# Fitting a minibinder to a LuxR family regulator

How should a small protein cover a surface where charged and oily side chains lie side by side? Charges need partners if they are to give up water, while nonpolar groups need a close fit. This was the problem posed by a largely helical site on a LuxR family transcriptional regulator from Mycobacteriaceae.

The target sequence: MEESDALEELVRAHSDLERLTDELADARERRRTAAQRLIDGGRGTTWIAAQLGVTKQAVDGFVKYKQRKTHAEK

The starting minibinder, 88 residues long: SNLEEEAEDADFTAAGLEANLETLIDPMLDILKGLRKGPSAVDPHTLRLAKRKWNKIMRSGKAKHIAELRRTFWPSQIAAVKRAIAAQ

Computed backbone of the complex, before any changes:
């Protein structure tokens, strides 16, 4: 008996890390979409920042990611 | 005196740190997702965006930016993104 139990836990833990990373990405996309809907409805990024307890600059960062990615094409 | 327009101190403030990290997290997540599918699945526009923000943060030399990245990403994830950026 060598290290097989440790290897199994390593592989399982690595798989969990990948799943959690995907869940983080999904949650950030949902937050971005919801913020955009509020902006489309007339709210400002300052108001959104207050609801989340973050800076306006952070809201600008996550809201504009798709736009920034598209601009990087050029 | 007022703040210099492109001063490194603005990037060092708590607000500047938060903004710089927010602009890097999403492209890193997209890169990591693409890398699991294969190198050709990584969007080159995402890599260019990540490279620009990564270089800005790393050239600033601010330990706070690096430490905060490590709270969100594991070291192997950070290394994988670094390798993908370097290969570009």

All the structures and binding effects here were computed, and none was measured at the bench. In each trial, a script made swaps in the best design so far, which we will call the reference.

## The binder's second and third helices

Trial 1 paired A19→T with H45→N, and the predicted effect on binding was strongly unfavorable. Binder A19 had rested against target Q57, and binder H45 against target E73. Branched threonine may have crowded the alanine's space, but the variant could not be placed reliably, leaving the cause open.

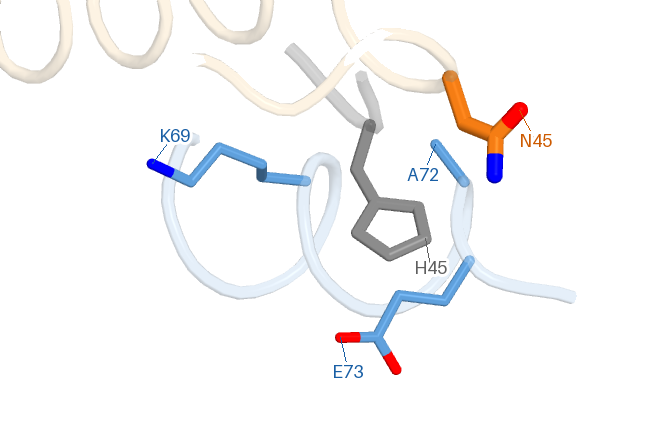
H45→N overlaid on the earlier pose, with the old side chain gray, the new one orange, and target K69, A72 and E73 blue. Dashes in these pictures mark polar contacts in a single prediction; some don't hold up in repeat predictions, and the text doesn't count them.

With A15→F and D30→Y in trial 2, binding was expected to weaken sharply. Binder A15 had only grazed target T55, whereas D30 had hydrogen-bonded to target Y65 and formed a salt bridge with K69. No dependable complex emerged, perhaps because both swaps added bulk and one removed a paired charge.

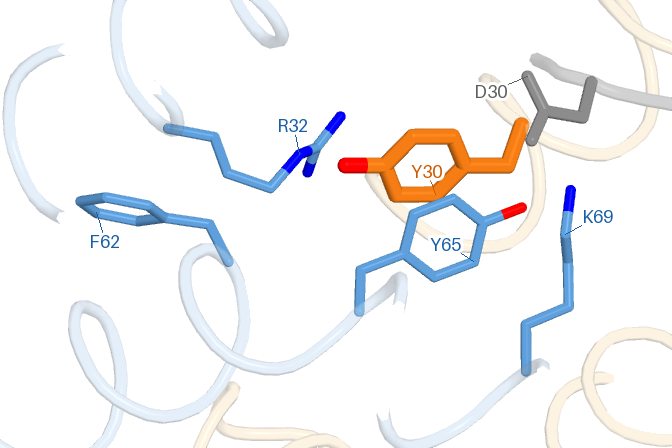
D30→Y overlaid on the earlier pose, beside target R32, F62, Y65 and K69.

Predicted affinity after R36→H and R48→L, in trial 3, was greatly reduced. Binder R36 had lain against target E18 and paired with target D22, while R48 merely brushed the target. The new placement was uncertain, but a shorter, mostly neutral histidine would probably lose that salt bridge.

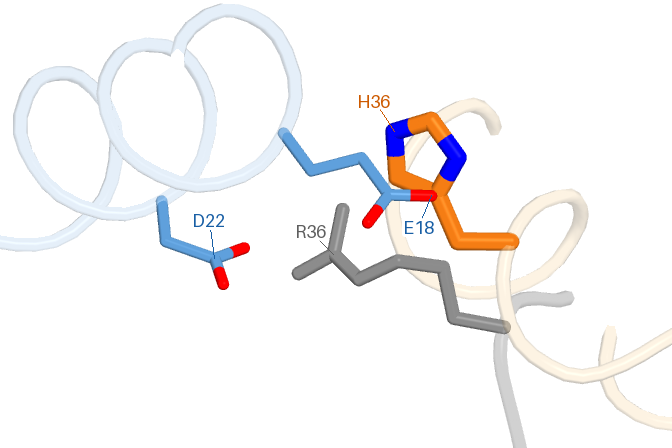
R36→H with target E18 and D22.

In trial 4, E18→D and H45→D made the binder a far looser partner in the model. Binder E18 had skimmed target V54, and H45 had leaned on target E73. With no trustworthy new pose, those modest contacts did not explain the loss.

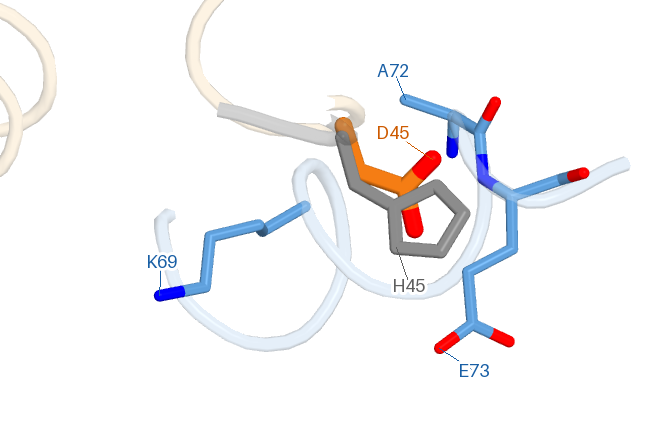
H45→D overlaid on the earlier pose, near target K69, A72 and E73.

The model suggested that trial 5, E18→L with D26→Q, severely hindered recognition. Binder D26 had bridged target R28 and R32 while touching Y65. Glutamine cannot offset the arginines' charge, which may explain why the variant found no clear position, although binder position 18 lost an acid too.

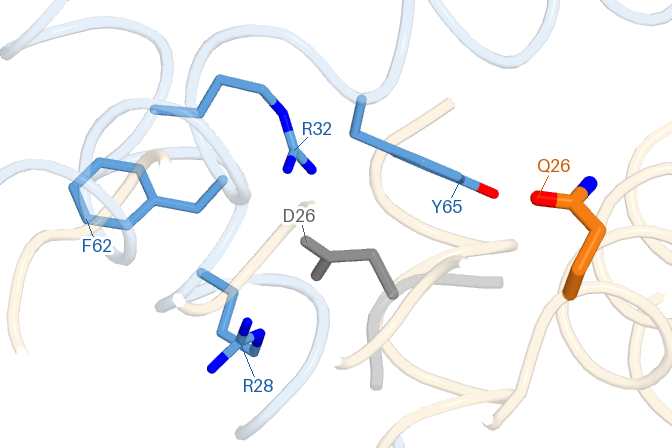
D26→Q overlaid on the earlier pose, among target R28, R32, F62 and Y65.

## Around target Y65 and K69

Trial 6 brought P27→A and E68→T, and the prediction was favorable. Binder A27 met target Y65 as proline had, and binder position 68 had no lasting contact in either form. Elsewhere, binder A15 gained packing with target Q57, and E22 with target G61 and F62, though D43 lost its bridge to target K69. Proline lacks the backbone hydrogen that helices use, so removing it plausibly steadied the second helix. Both swaps entered the reference.

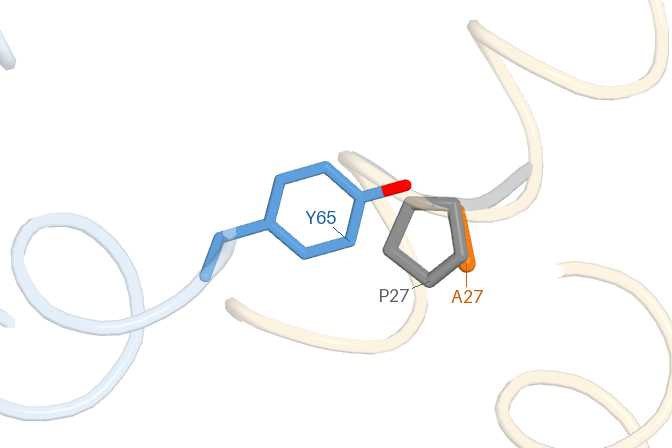
P27→A beside target Y65.

With K33→L and H45→D in trial 7, binding was predicted to improve. Binder K33 had had no steady partner, whereas leucine lightly touched target T21, D22 and A25. Binder position 45 left target A72 and E73 for K69, a reasonable neighbor for an acid, and binder R36 gained a hydrogen bond to the backbone of target E18. Both swaps were kept. Notice that H45→D had also appeared in trial 4: a losing pair need not condemn each member.

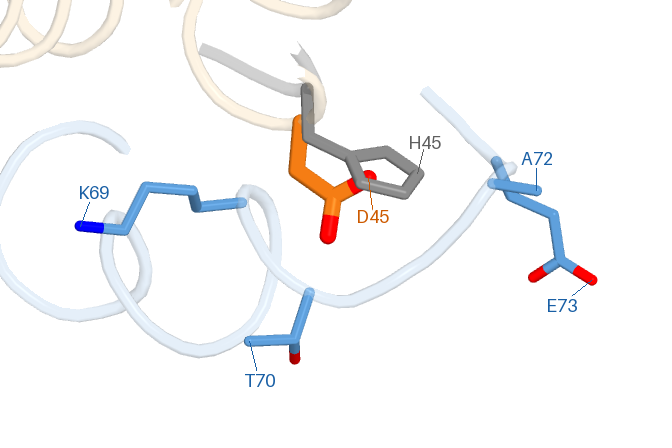
H45→D with target K69, T70, A72 and E73.

## Behind the contact surface

Computed affinity after L32→N and N55→D, in trial 8, fell steeply. Neither binder residue had held a steady target contact, yet no convincing complex remained. Contacts did not explain this, though asparagine, more polar and less suited to helices than leucine, might have unsettled the fold.

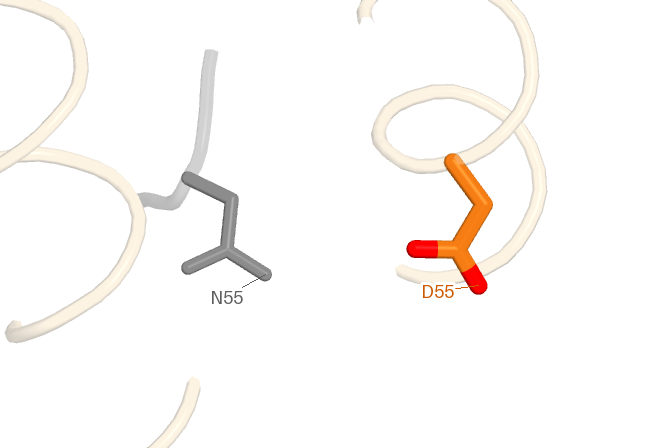
N55→D overlaid on the earlier pose, with no target residue close enough to draw.

In trial 9, E8→A and A63→P left the binder an essentially unchanged partner in the prediction. Neither position engaged the target before or after, although binder K53 came near the like charge of target R68. The reference stood.

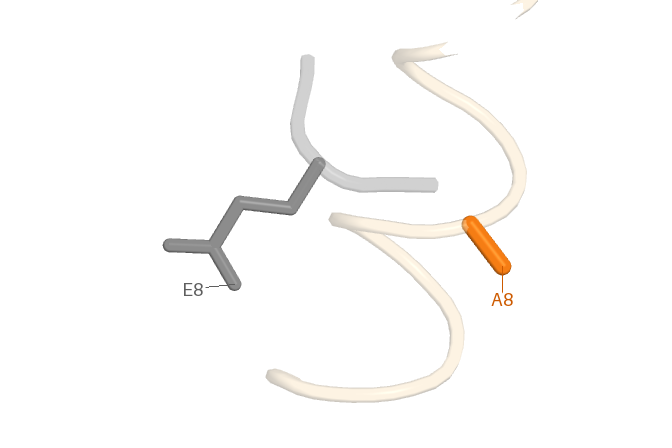
E8→A, with the old binder overlaid on the new pose and no target residue nearby.

The model indicated that L32→N with W54→Y, trial 10, badly hindered recognition. Again, neither binder position had been a steady contact, and the variant could not be placed with confidence. Its overlap with trial 8 cast suspicion on L32→N.

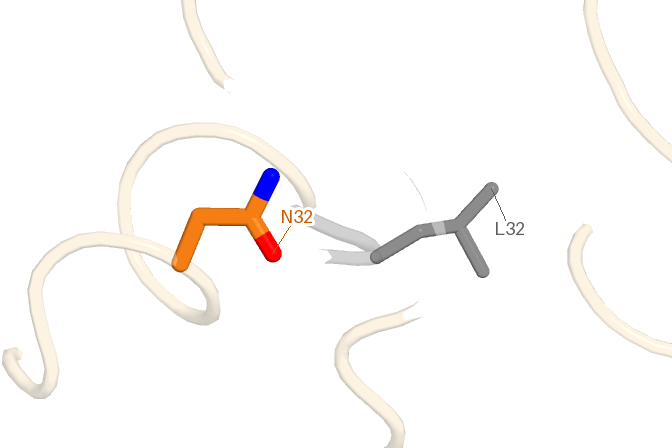
L32→N overlaid on the earlier pose, with no target residue nearby.

## The interface center and its edges

Trial 11 combined D26→Y and D43→W, with a strongly unfavorable prediction. Binder D26 had paired with target R28 and R32, while the loop residue D43 had only grazed target K69. Trading acids for large rings probably suited this basic patch poorly, and no reliable pose resulted.

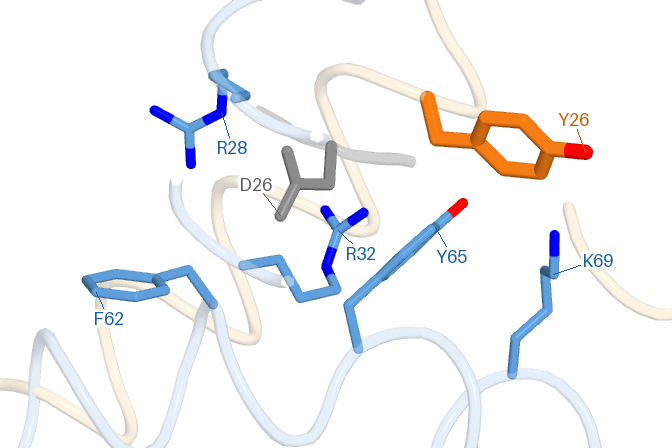
D26→Y overlaid on the earlier pose, among target R28, R32, F62, Y65 and K69.

With L3→H and R52→K in trial 12, binding was expected to stay about the same. Binder position 3 remained unengaged, and position 52 kept its charge while exchanging faint contacts with target H71 and E73 for one with A72. Neither swap was retained.

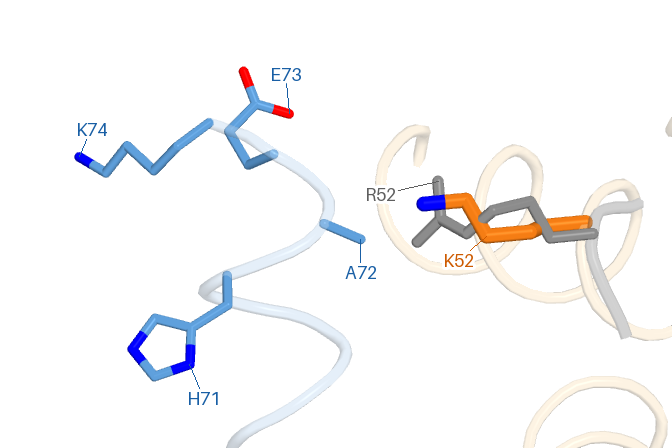
R52→K near target H71, A72, E73 and K74.

Predicted affinity after W54→Y and W74→T, in trial 13, improved. Binder position 54 still lacked a steady contact, and threonine in the loop at 74 only brushed target L17, where tryptophan had packed. The contacts offered no clear reason for the gain. Both swaps joined the reference, and the tolerance of Y54 here further implicated L32→N in trial 10.

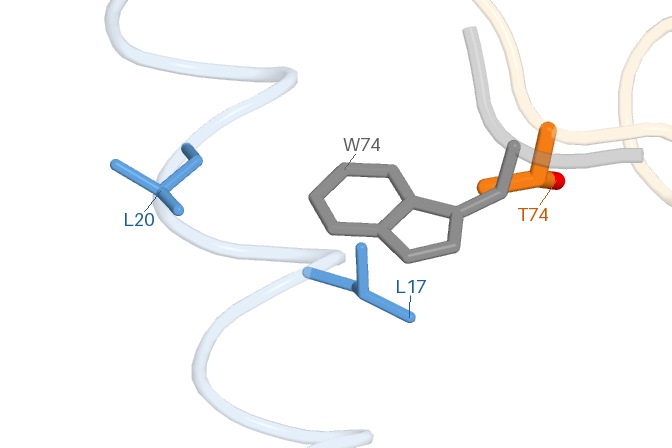
W74→T beside target L17 and L20.

## The target's arginines and the surface around G61

In trial 14, E22→Q and L33→N made the binder a looser partner in the model. Binder E22 had formed salt bridges with target R28 and R31. Glutamine hydrogen-bonded to R28 but lost those bridges and the packing against target F62. Binder N33 gained a hydrogen bond to target D22, while binder E18 let go of target T55. Neutral hydrogen bonds apparently did not repay the losses.

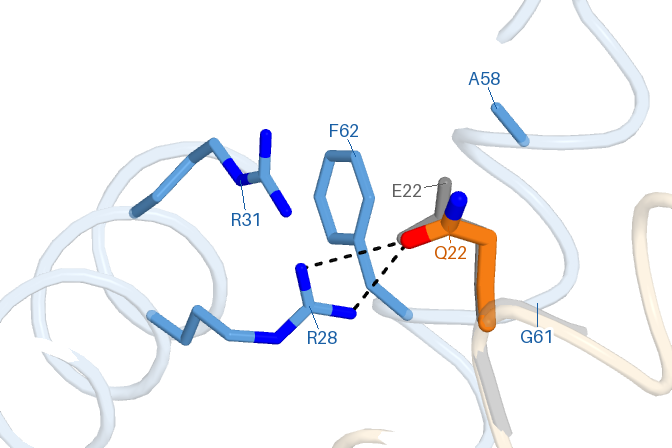
E22→Q among target R28, R31, A58, G61 and F62.

The model suggested that E22→Q with D30→A, trial 15, greatly hindered recognition. The swaps removed the acids facing target R28, R31 and K69, along with the group that hydrogen-bonded to target Y65. Unlike trial 14, this left no credible pose, hinting that binder D30 mattered in its own right.

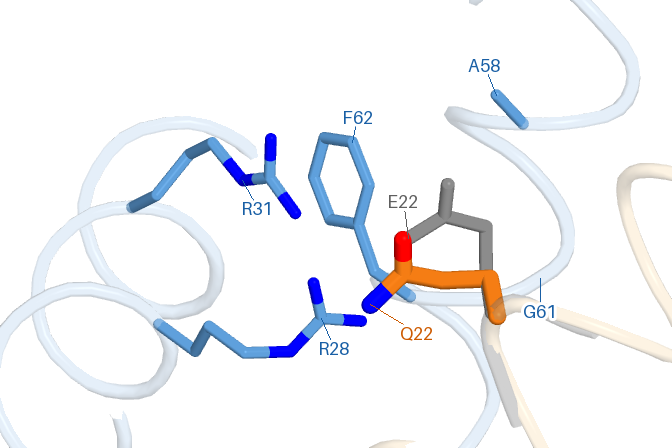
E22→Q overlaid on the earlier pose, with target R28, R31, A58, G61 and F62.

For A15→Q and D26→E in trial 16, the computed verdict was strongly unfavorable. The variant had no well-defined placement, despite keeping its charge. Glutamate may have been too long to pair with target R28 and R32, or glutamine too large where binder A15 had met target Q57.

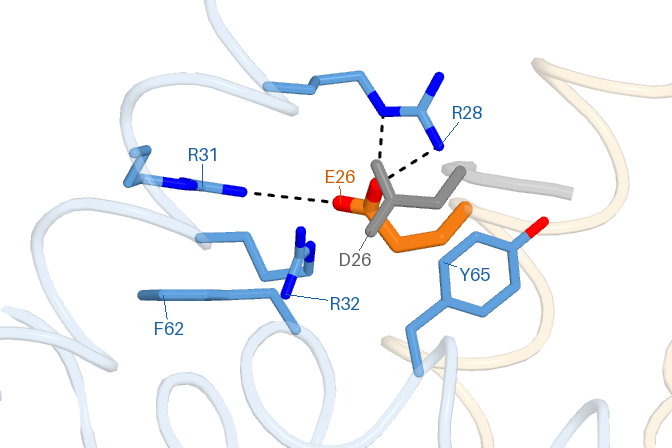
D26→E with target R28, R31, R32, F62 and Y65.

With E8→Q and D26→M in trial 17, binding was predicted to weaken drastically. No reliable complex appeared. Binder E8 had no steady target partner and had tolerated change in trial 9, so the likelier cause was methionine's inability to form salt bridges with target R28 and R32.

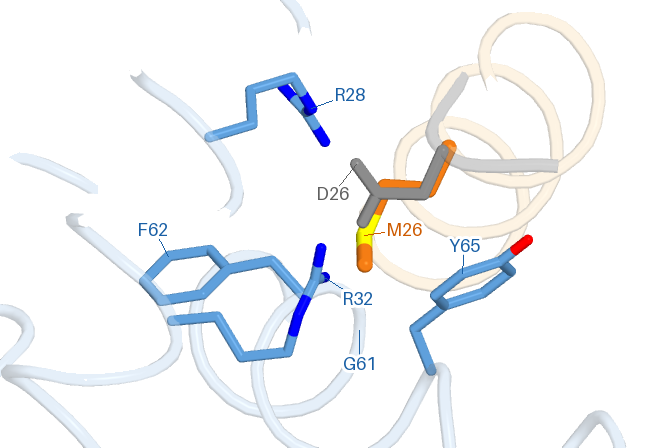
D26→M overlaid on the earlier pose, near target R28, R32, G61, F62 and Y65.

Modelled affinity after E22→D and Q77→M, in trial 18, was reduced. The binder's shorter acid still bridged target R28 and R31 but no longer nestled against A58, G61 and F62. In the binder's fifth helix, methionine gave up glutamine's hydrogen bond to target T21. Either loss could have contributed.

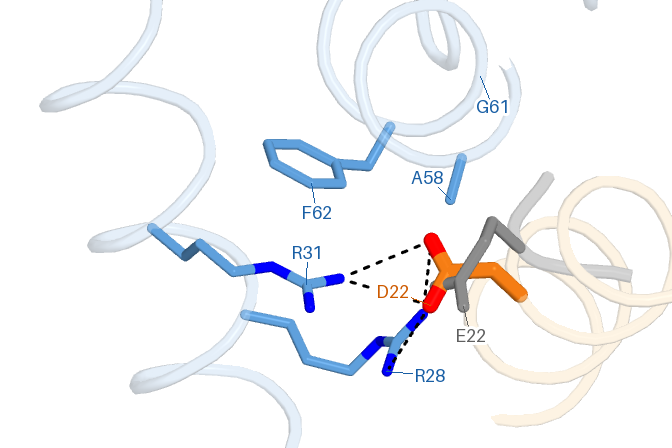
E22→D among target R28, R31, A58, G61 and F62.

In trial 19, T23→E and A27→L yielded a far looser predicted partner. Binder T23 had hydrogen-bonded to target R68 and the G61 backbone. Glutamate made a salt bridge with R68 but lost the backbone bond, while binder L27 still met target Y65. Meanwhile, binder D26 lost target R32, and L49 lost target Y65 and K69. The larger side chains may have pushed their neighbors out of position.

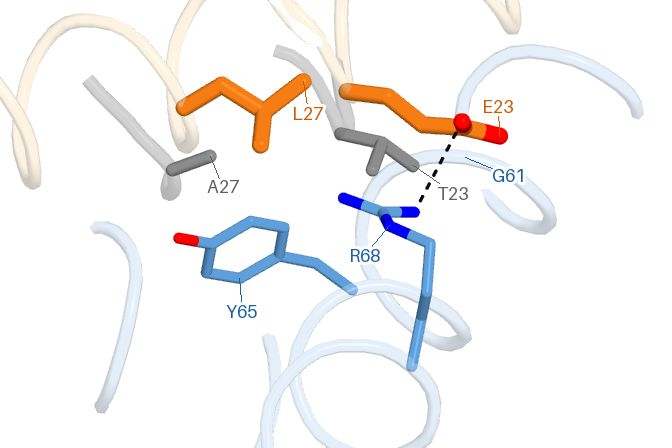
T23→E and A27→L with target G61, Y65 and R68.

## The whole interface

The best design came from trial 13 and was predicted to bind far better than the start. It carried P27→A, K33→L, H45→D, W54→Y, E68→T and W74→T.

Its sequence: SNLEEEAEDADFTAAGLEANLETLIDAMLDILLGLRKGPSAVDPDTLRLAKRKYNKIMRSGKAKHIATLRRTFTPSQIAAVKRAIAAQ

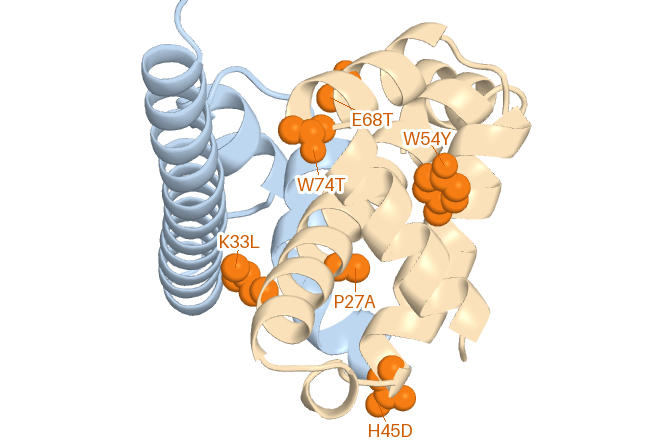
The final complex, with the target pale blue, the binder pale orange and the changed side chains as orange spheres.

So what did this target want? The predictions favored a row of acids along the binder's second helix: glutamate at 22 for target R28 and R31, aspartate at 26 for R28 and R32, and aspartate at 30 for Y65 and K69. Around them sat small binder residues, with alanines at 15, 19 and 27 and a hydrogen-bonding threonine at 23.

Binder I25, L29 and L49 supplied nonpolar packing, though none was varied. Farther out, the favored design set binder R36 against target D22, binder Q77 against target T21, and binder acids at 43 and 45 near target K69.

Because swaps came in pairs, lessons about single positions remained inferences. With that caution, the predictions argued against neutralizing or resizing the central acids, enlarging their small neighbors, keeping proline at binder position 27, or replacing binder L32 with asparagine.